# Shaping a minibinder against a VapC family toxin

The target is a VapC family toxin from a type II toxin-antitoxin system, and the binder is a 65-residue miniprotein. Every structure and every effect on binding described here comes from computation, not experiment.

Target sequence: MITAIDTNILLDILIPDETYLTSSKKILNEYLSKGQLIICELVYAELATQFSDEQELHDFFSDTGIRMMPSNKEVLYRAGKAWKEYVRNRKVALECSNCGKAIPVTCPECKSAVKFRQHIISDFIIGAHALVYAKLLLTRDRGFYKTYFKDLKLAG

Starting design: QMTRYENFTIFLFEVYAGLVAKVRAGEGTARTYREVTWLRRQFRERARTTRSPVVRRLAREALAL

A model of the two together, with the target as the first chain:
Amino acid sequence: MITAIDTNILLDILIPDETYLTSSKKILNEYLSKGQLIICELVYAELATQFSDEQELHDFFSDTGIRMMPSNKEVLYRAGKAWKEYVRNRKVALECSNCGKAIPVTCPECKSAVKFRQHIISDFIIGAHALVYAKLLLTRDRGFYKTYFKDLKLAG
Amino acid sequence: QMTRYENFTIFLFEVYAGLVAKVRAGEGTARTYREVTWLRRQFRERARTTRSPVVRRLAREALAL
């Protein structure tokens, strides 16, 4: 079984993140031996920011068997289509990372609706990469992936 | 104080120790034995190659389990 990993699952253990450490350790332990673990090039670049020594980054990949698989043109095309849908349909409102529900926010000073964009093209590349190359994606951001990659199986 | 890799090595040690405990309790599966073998090999390599005293100690402790 081929399983893709979102950056945050790994960062929760590497940093570590006290809020998510236990849950991310549990899910990564469950999938570590189920087959090939993969990441896309954007996840690789994010991980590289956390290692002061390139040899330690290399040893991390060797110890875990995690393989970086570059995005191909199909992945990039699918990411672009999903991002176009996001831009077309976006309400400039905060979305729950778990379920995707819009959460209205107003400025406390002027009472205007706060507009913001929570996702950029890189988020869509991670989702499309997992859809094309993997059986499922390990992530904490289930709401986003359920909305834009409905056929992508998720764990986390 | 500890590097990210050193933090992650603590996690791998915990995974390995849990698998060894399953084997000792007679609860090991074929998957359990494959993981123990693979992780022992990784710890053996790190004990030989690492420049980190923390990683070296954890690897040696894992091999001694």
């Amino acid at each position: 079984m081929i399983t893709a990993i979102d950056t945050n699952i790994l960062l929760d253990i590497l940093i570590p993140d006290e809020t998510y450490l236990t849950s991310s350790k549990k899910i990564l332990n469950e999938y570590l031996s189920k087959g090939q673990l993969i990441i896309c090039e954007l996840v690789y670049a994010e991980l590289a920011t956390q290692f002061s020594d390139e040899q330690e980054l290399h040893d991390f990949f060797s110890d875990t068997g995690i393989r970086m698989m570059p995005s191909n043109k199909e992945v990039l095309y699918r990411a672009g289509k999903a991002w176009k849908e996001y831009v077309r349909n976006r309400k400039v409102a905060l979305e729950c990372s778990n379920c995707g529900k819009a959460i209205p926010v107003t400025c406390p000073e002027c009472k205007s609706a706060v507009k913001f964009r929570q996702h950029i093209i890189s988020d869509f590349i991670i989702g499309a990469h997992a859809l094309v190359y993997a059986k499922l994606l390990l992530t904490r951001d289930r709401g986003f992936y359920k909305t834009y990659f409905k056929d992508l199986k998720l764990a986390g | 104080q500890m590097t990210r890799y050193e933090n992650f090595t603590i996690f791998l040690f915990e995974v390995y120790a849990g698998l060894v405990a399953k084997v000792r309790a007679g609860e090991g599966t074929a998957r359990t034995y494959r993981e123990v073998t693979w992780l022992r090999r990784q710890f053996r390599e790190r004990a030989r190659t690492t420049r980190s005293p923390v990683v070296r100690r954890l690897a040696r402790e894992a091999l001694a389990l």

The starting design lays its first helix along a mostly helical face of the target. Binder residues R4, Y5, N7, F8 and F11 meet a surface that includes the target's I13, L14, L28, F51 and F60, while binder E14 forms a salt bridge with target K25. From the second helix, E35 touches target S33, and W38 and R46 sit by target D63. Each mutant is built on the current lead, the best design so far.

1. R4->W replaces a first-helix arginine that lies against target L14 and hydrogen-bonds to Q50 and the backbone of I15. With this substitution, predicted binding suffers badly. The mutant has no reliable modelled placement, so its contacts are unknown, though a broad, rigid ring may be too bulky here.

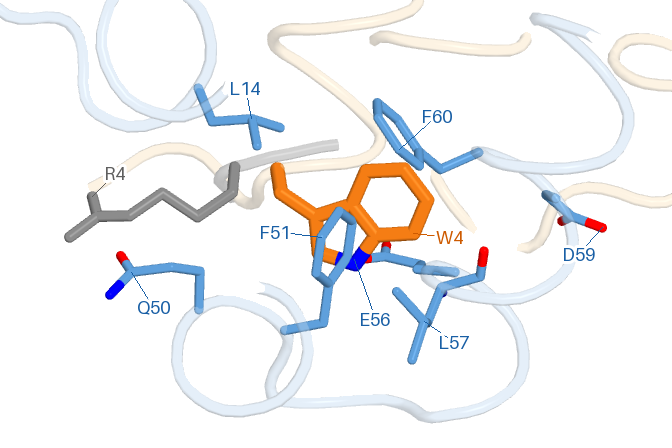
R4->W overlaid on the earlier design's pose near target L14, Q50 and F51, with the old side chain gray, the new one orange and target residues blue. These views use one predicted model apiece and draw its polar contacts as dashes; the discussion ignores those that don't recur across predictions.

2. F8->R changes a first-helix phenylalanine nestled among target I13, L14, L28, F60 and T64. The mutant is expected to fall far short of the current lead. No dependable bound arrangement emerges, plausibly because burying a charge among these mostly hydrophobic residues is costly.

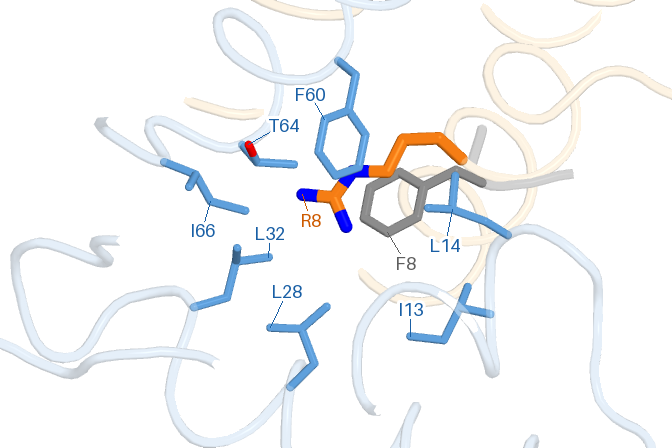
F8->R overlaid on the earlier pose, among target I13, L14, L28 and F60.

3. R4->P puts proline in place of the arginine that touches target L14, I15 and Q50. The prediction is a gain in affinity, and this becomes the current lead. Proline rests on L14 and Q50 without the arginine's hydrogen bonds. Binder T3 loses its bond to target E56, but binder E6 also stops crowding that like charge. Reduced repulsion may help, as may proline's good fit near the start of a helix.

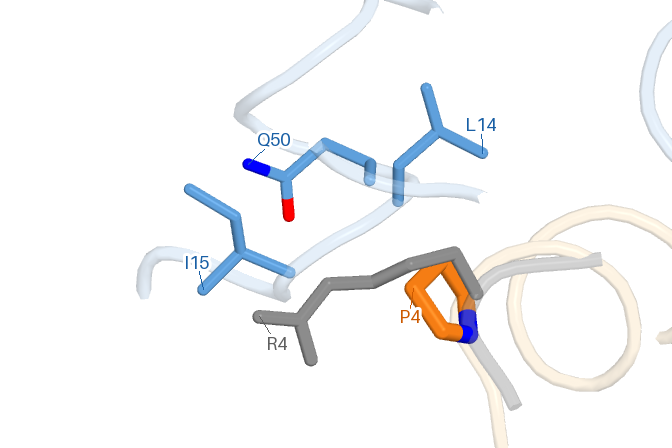
R4->P beside target L14, I15 and Q50.

4. W38->F alters a second-helix tryptophan that, in the current lead, only grazes target S62, D63 and G65. With this change, the current lead is predicted to be outperformed, so F38 is carried forward. The phenylalanine settles against target D63 and T64, suggesting that the smaller ring fits this surface more closely.

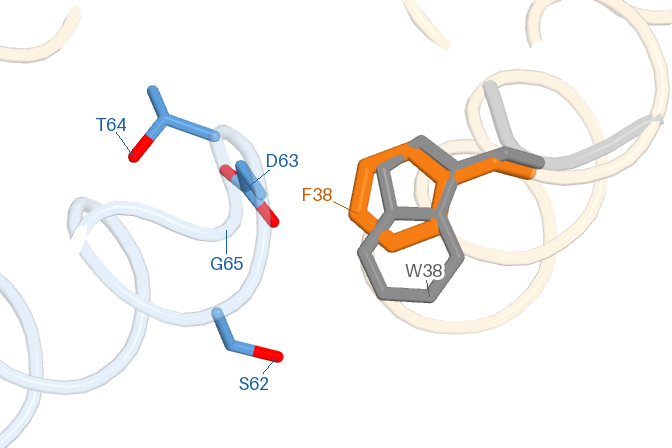
W38->F beside target S62, D63, T64 and G65.

5. F8->W/R46->N changes both the ring in the hydrophobic patch around target L14 and F60 and the second-helix arginine that forms salt bridges with target D59 and D63. The pair is predicted to be highly detrimental to binding. W8 reaches further, to target L32 and I66, while N46 merely brushes D63. Lost salt bridges, an oversized ring or both could be responsible.

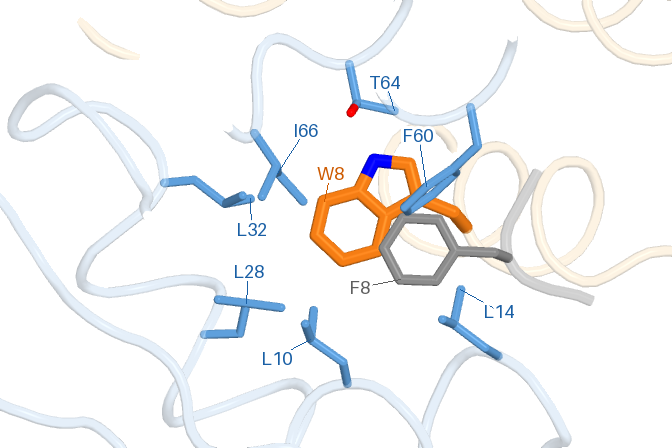
F8->W among target L14, L28, L32, F60 and I66.

6. F38->K swaps the ring lying on target D63 and T64 for lysine. Modelled binding is worse than that of the current lead. Although D63 offers an opposite charge, the lysine makes no lasting contact with the target. A compact ring probably seats better here than a flexible chain that is comfortable in water.

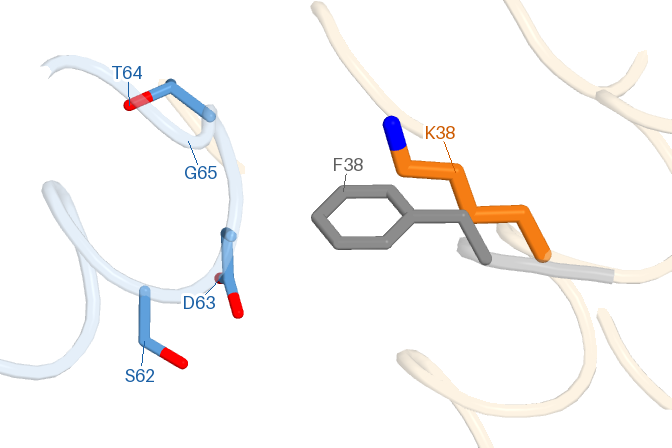
F38->K near target D63, T64 and G65.

7. Y5->I/F8->D replaces the tyrosine that touches target F51, E56, D59 and F60 and hydrogen-bonds to D63, along with the phenylalanine in the neighbouring hydrophobic patch. Here, computed binding suffers severely, and no trustworthy complex results. Burying an aspartate is a likely penalty, but its effect cannot be separated from the loss of the tyrosine.

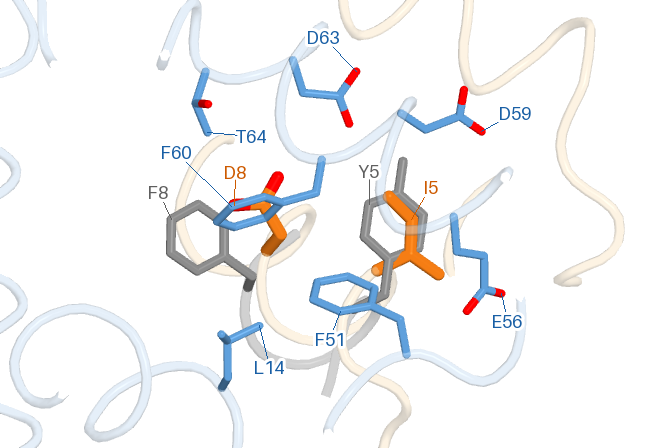
Y5->I/F8->D overlaid on the earlier pose, near target L14, F51, F60 and D63.

8. F11->L trims a first-helix residue that spans target I13, K25, L28, N29 and L32. Given this substitution, the mutant is expected to bind far less well than the current lead. Its position on the target is uncertain. Leucine is still hydrophobic, so the site may need the reach and flat face of a ring.

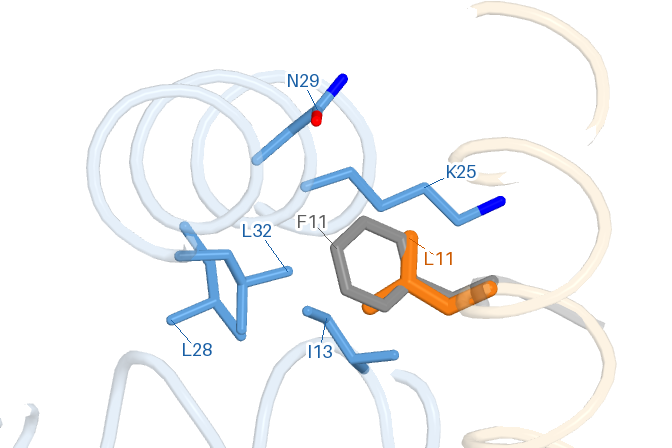
F11->L overlaid on the earlier pose, by target I13, K25, L28 and N29.

9. N7->L exchanges a first-helix asparagine that hydrogen-bonds to the target backbone at L14 and I15. The computed result is a large loss in affinity. Leucine touches target P16 instead, and binder F11 slips off target I13. Exposed backbone groups favor a polar partner, which probably explains why a nonpolar side chain of similar size cannot stand in.

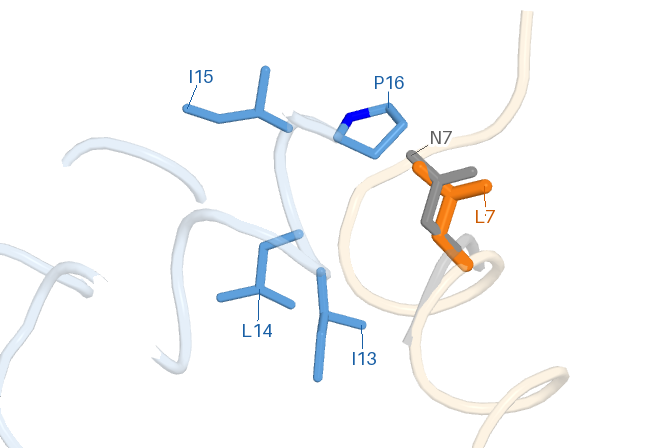
N7->L beside target I13, L14, I15 and P16.

10. E35->N shortens and neutralizes the second-helix glutamate resting on target S33. The mutant is predicted to outperform the current lead, and takes its place. N35 hydrogen-bonds to the backbone of S33, while binder R31 gives up its own bond there and leans on target K34. The new bond may contribute, as may removal of the negative charge.

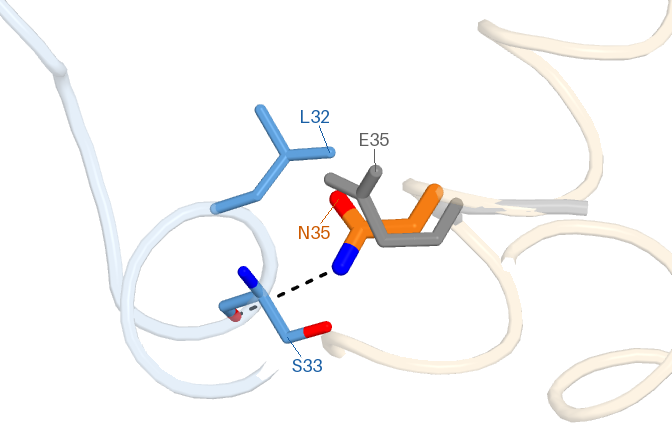
E35->N beside target L32 and S33.

11. N35->Y replaces that asparagine, bonded to the backbone of target S33, with an aromatic residue. The substitution is predicted to be roughly neutral for binding, so N35 stays. Tyrosine lies against target L32 and S33, and binder F11 and V15 also pick up L32. Packing may offset the lost bond, or being uncharged may be what matters most here.

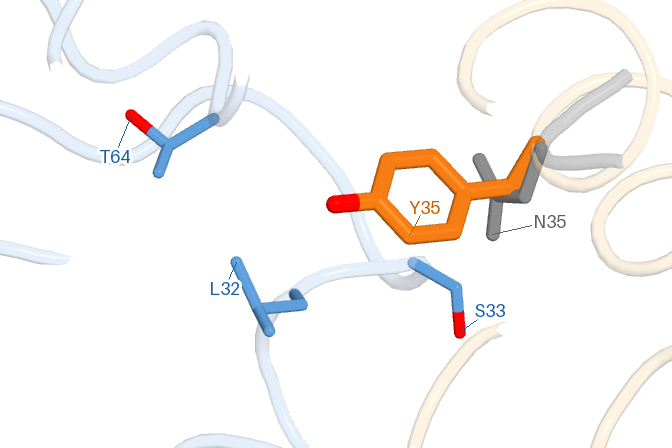
N35->Y near target L32, S33 and T64.

12. L19->N changes a first-helix leucine that only skims target S33. Expected binding is about on par with that of the current lead, which keeps L19. The asparagine finds no consistent partner on the target. Contacts shift elsewhere, notably around binder R31, but position 19 itself appears peripheral.

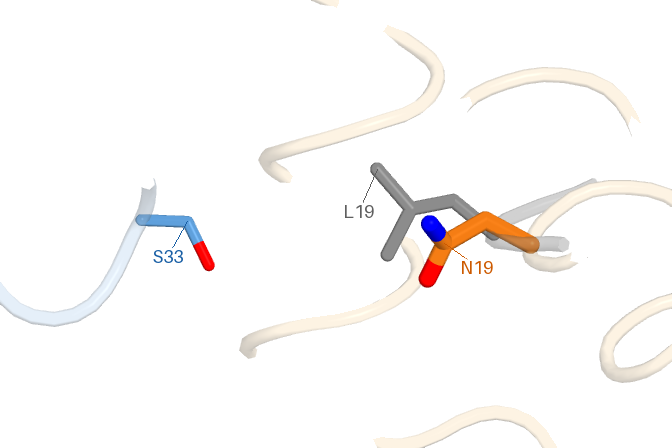
L19->N near target S33.

13. P4->R returns arginine to the spot where proline touches target L14 and Q50. With this reversal, predicted binding suffers, and P4 stays. Arginine regains its hydrogen bonds to target Q50 and the I15 backbone, so the contacts alone do not explain the result. Proline's advantage may lie in constraining the start of the helix.

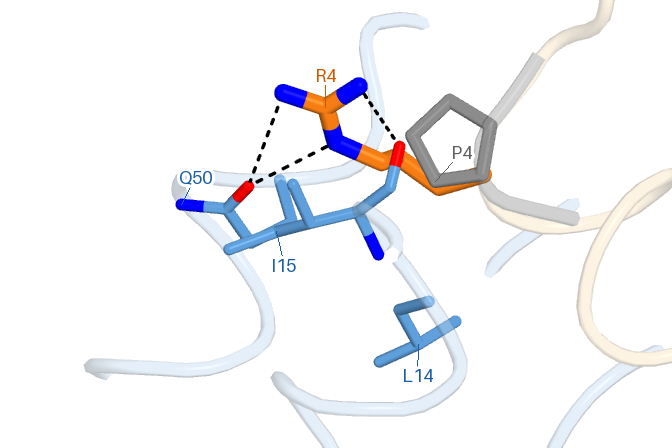
P4->R beside target L14, I15 and Q50.

14. F11->Q puts a polar amide where the ring meets target I13, K25, L28 and N29. The mutant is expected to fall short of the current lead. Glutamine touches target I13 and L21 and hydrogen-bonds to K25, but leaves L28 and N29. The new bond seems to repay only part of the lost packing.

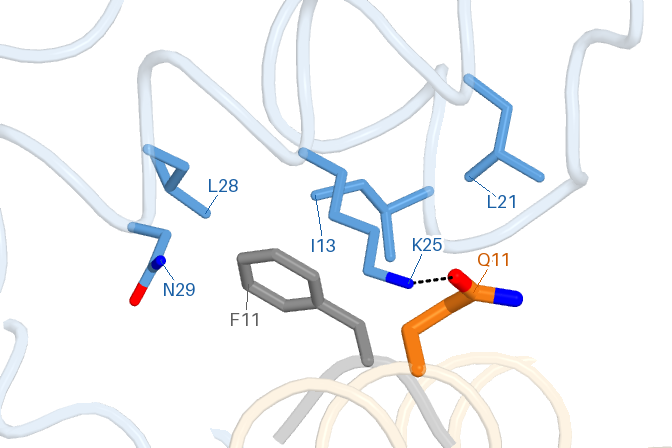
F11->Q among target I13, L21, K25, L28 and N29.

15. F11->K places a positive charge at the same site, where the ring contacts target I13, K25, L28 and N29. The prediction is a steep loss in affinity, with no well-defined docking arrangement. Lysine lacks the ring's flat surface and may also be repelled by target K25.

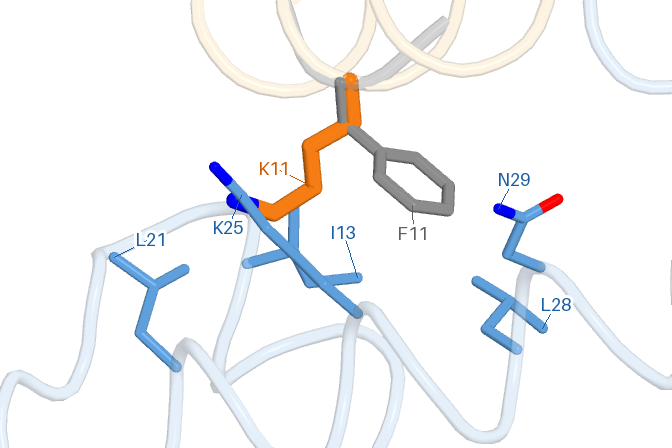
F11->K overlaid on the earlier pose, by target I13, K25, L28 and N29.

16. F11->M trades the ring on target I13, K25, L28 and N29 for a flexible hydrophobic chain. The current lead is predicted to remain the better binder by far. Methionine keeps only the contact with K25. Together with the leucine result, this suggests that position 11 depends on shape more than on hydrophobicity alone.

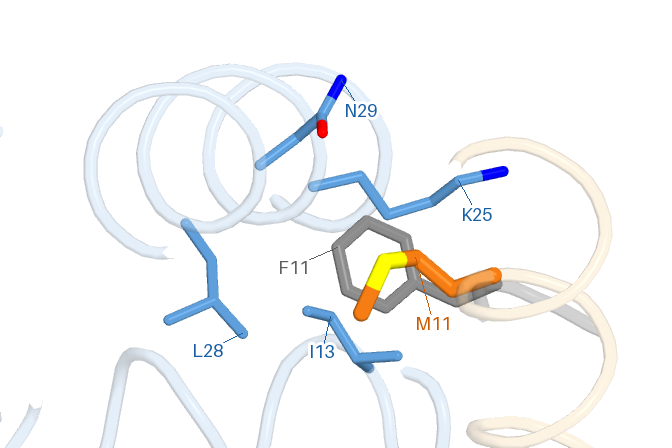
F11->M beside target I13, K25, L28 and N29.

17. Y5->E/Q42->H replaces the tyrosine lying across target F51, E56, D59 and F60 and a second-helix glutamine touching target D63. Applied together, the substitutions are predicted to be very harmful to binding, and the mutant cannot be placed with confidence. A glutamate beside the acidic E56 and D59 would probably be repelled, although the histidine may share the blame.

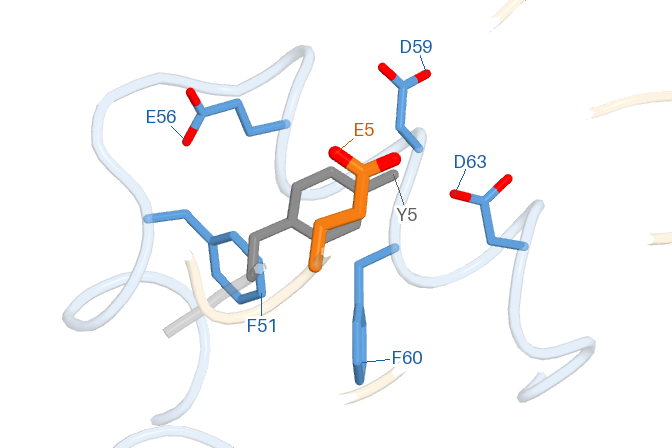
Y5->E near target F51, E56, D59, F60 and D63.

18. Y5->F/F8->A removes the hydroxyl that bonds to target D63 and the ring that contacts target L10, I13, L14, L28, F60 and T64. Modelled binding is better than that of the current lead, and both substitutions are kept. F5 retains the tyrosine's packing, while A8 touches only F60. Binder P4 now reaches target F51, binder N7 presses on target L14, and binder Q42 hydrogen-bonds to target D63. A smaller residue at position 8 may let the helices settle differently, but neither substitution can be credited alone.

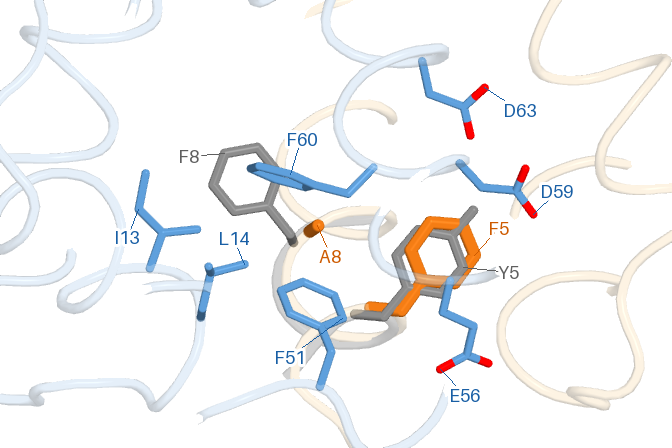
Y5->F/F8->A among target I13, L14, F51, F60 and D63.

The best design overall carries R4->P/Y5->F/F8->A/E35->N/W38->F. It has a confidently modelled interface and is predicted to bind far better than the starting design.

Final design: QMTPFENATIFLFEVYAGLVAKVRAGEGTARTYRNVTFLRRQFRERARTTRSPVVRRLAREALAL

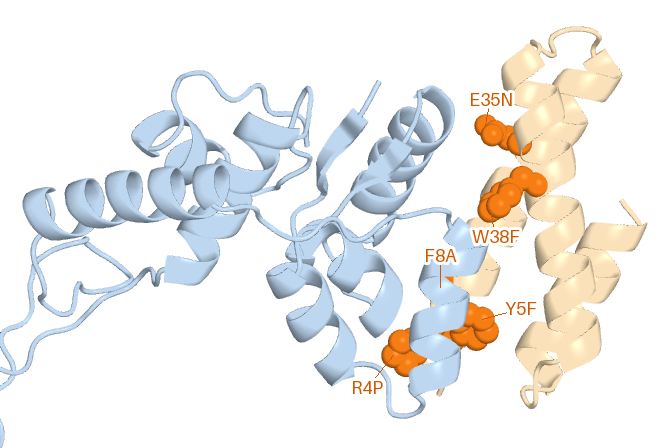
The whole final complex, with the target pale blue, the binder pale orange and side chains that differ from the start as orange spheres.

The predictions favor an interface carried mainly by the binder's first helix. Position 11 does best with phenylalanine across target I13, K25, L28 and N29, ahead of leucine, methionine, glutamine and lysine. Position 7 favors an asparagine that can bond to the target backbone at L14, and position 4 prefers proline to arginine or tryptophan. An aromatic ring at position 5, against target F51 and F60, pairs well with alanine at position 8, although position 5 was never changed alone.

On the second helix, the predictions favor phenylalanine at position 38 and an uncharged residue, asparagine or tyrosine, at position 35. The best design also keeps Q42 bonded to target S62 and D63, R46 paired with target D59 and D63, and first-helix E14 paired with target K25, though no mutant isolates their contributions. The changes to avoid are a charge at position 8, lysine at position 38, loss of the ring at position 11 or the amide at position 7, and probably an acid at position 5. Extra contacts or hydrogen bonds do not by themselves mean better predicted binding on this target.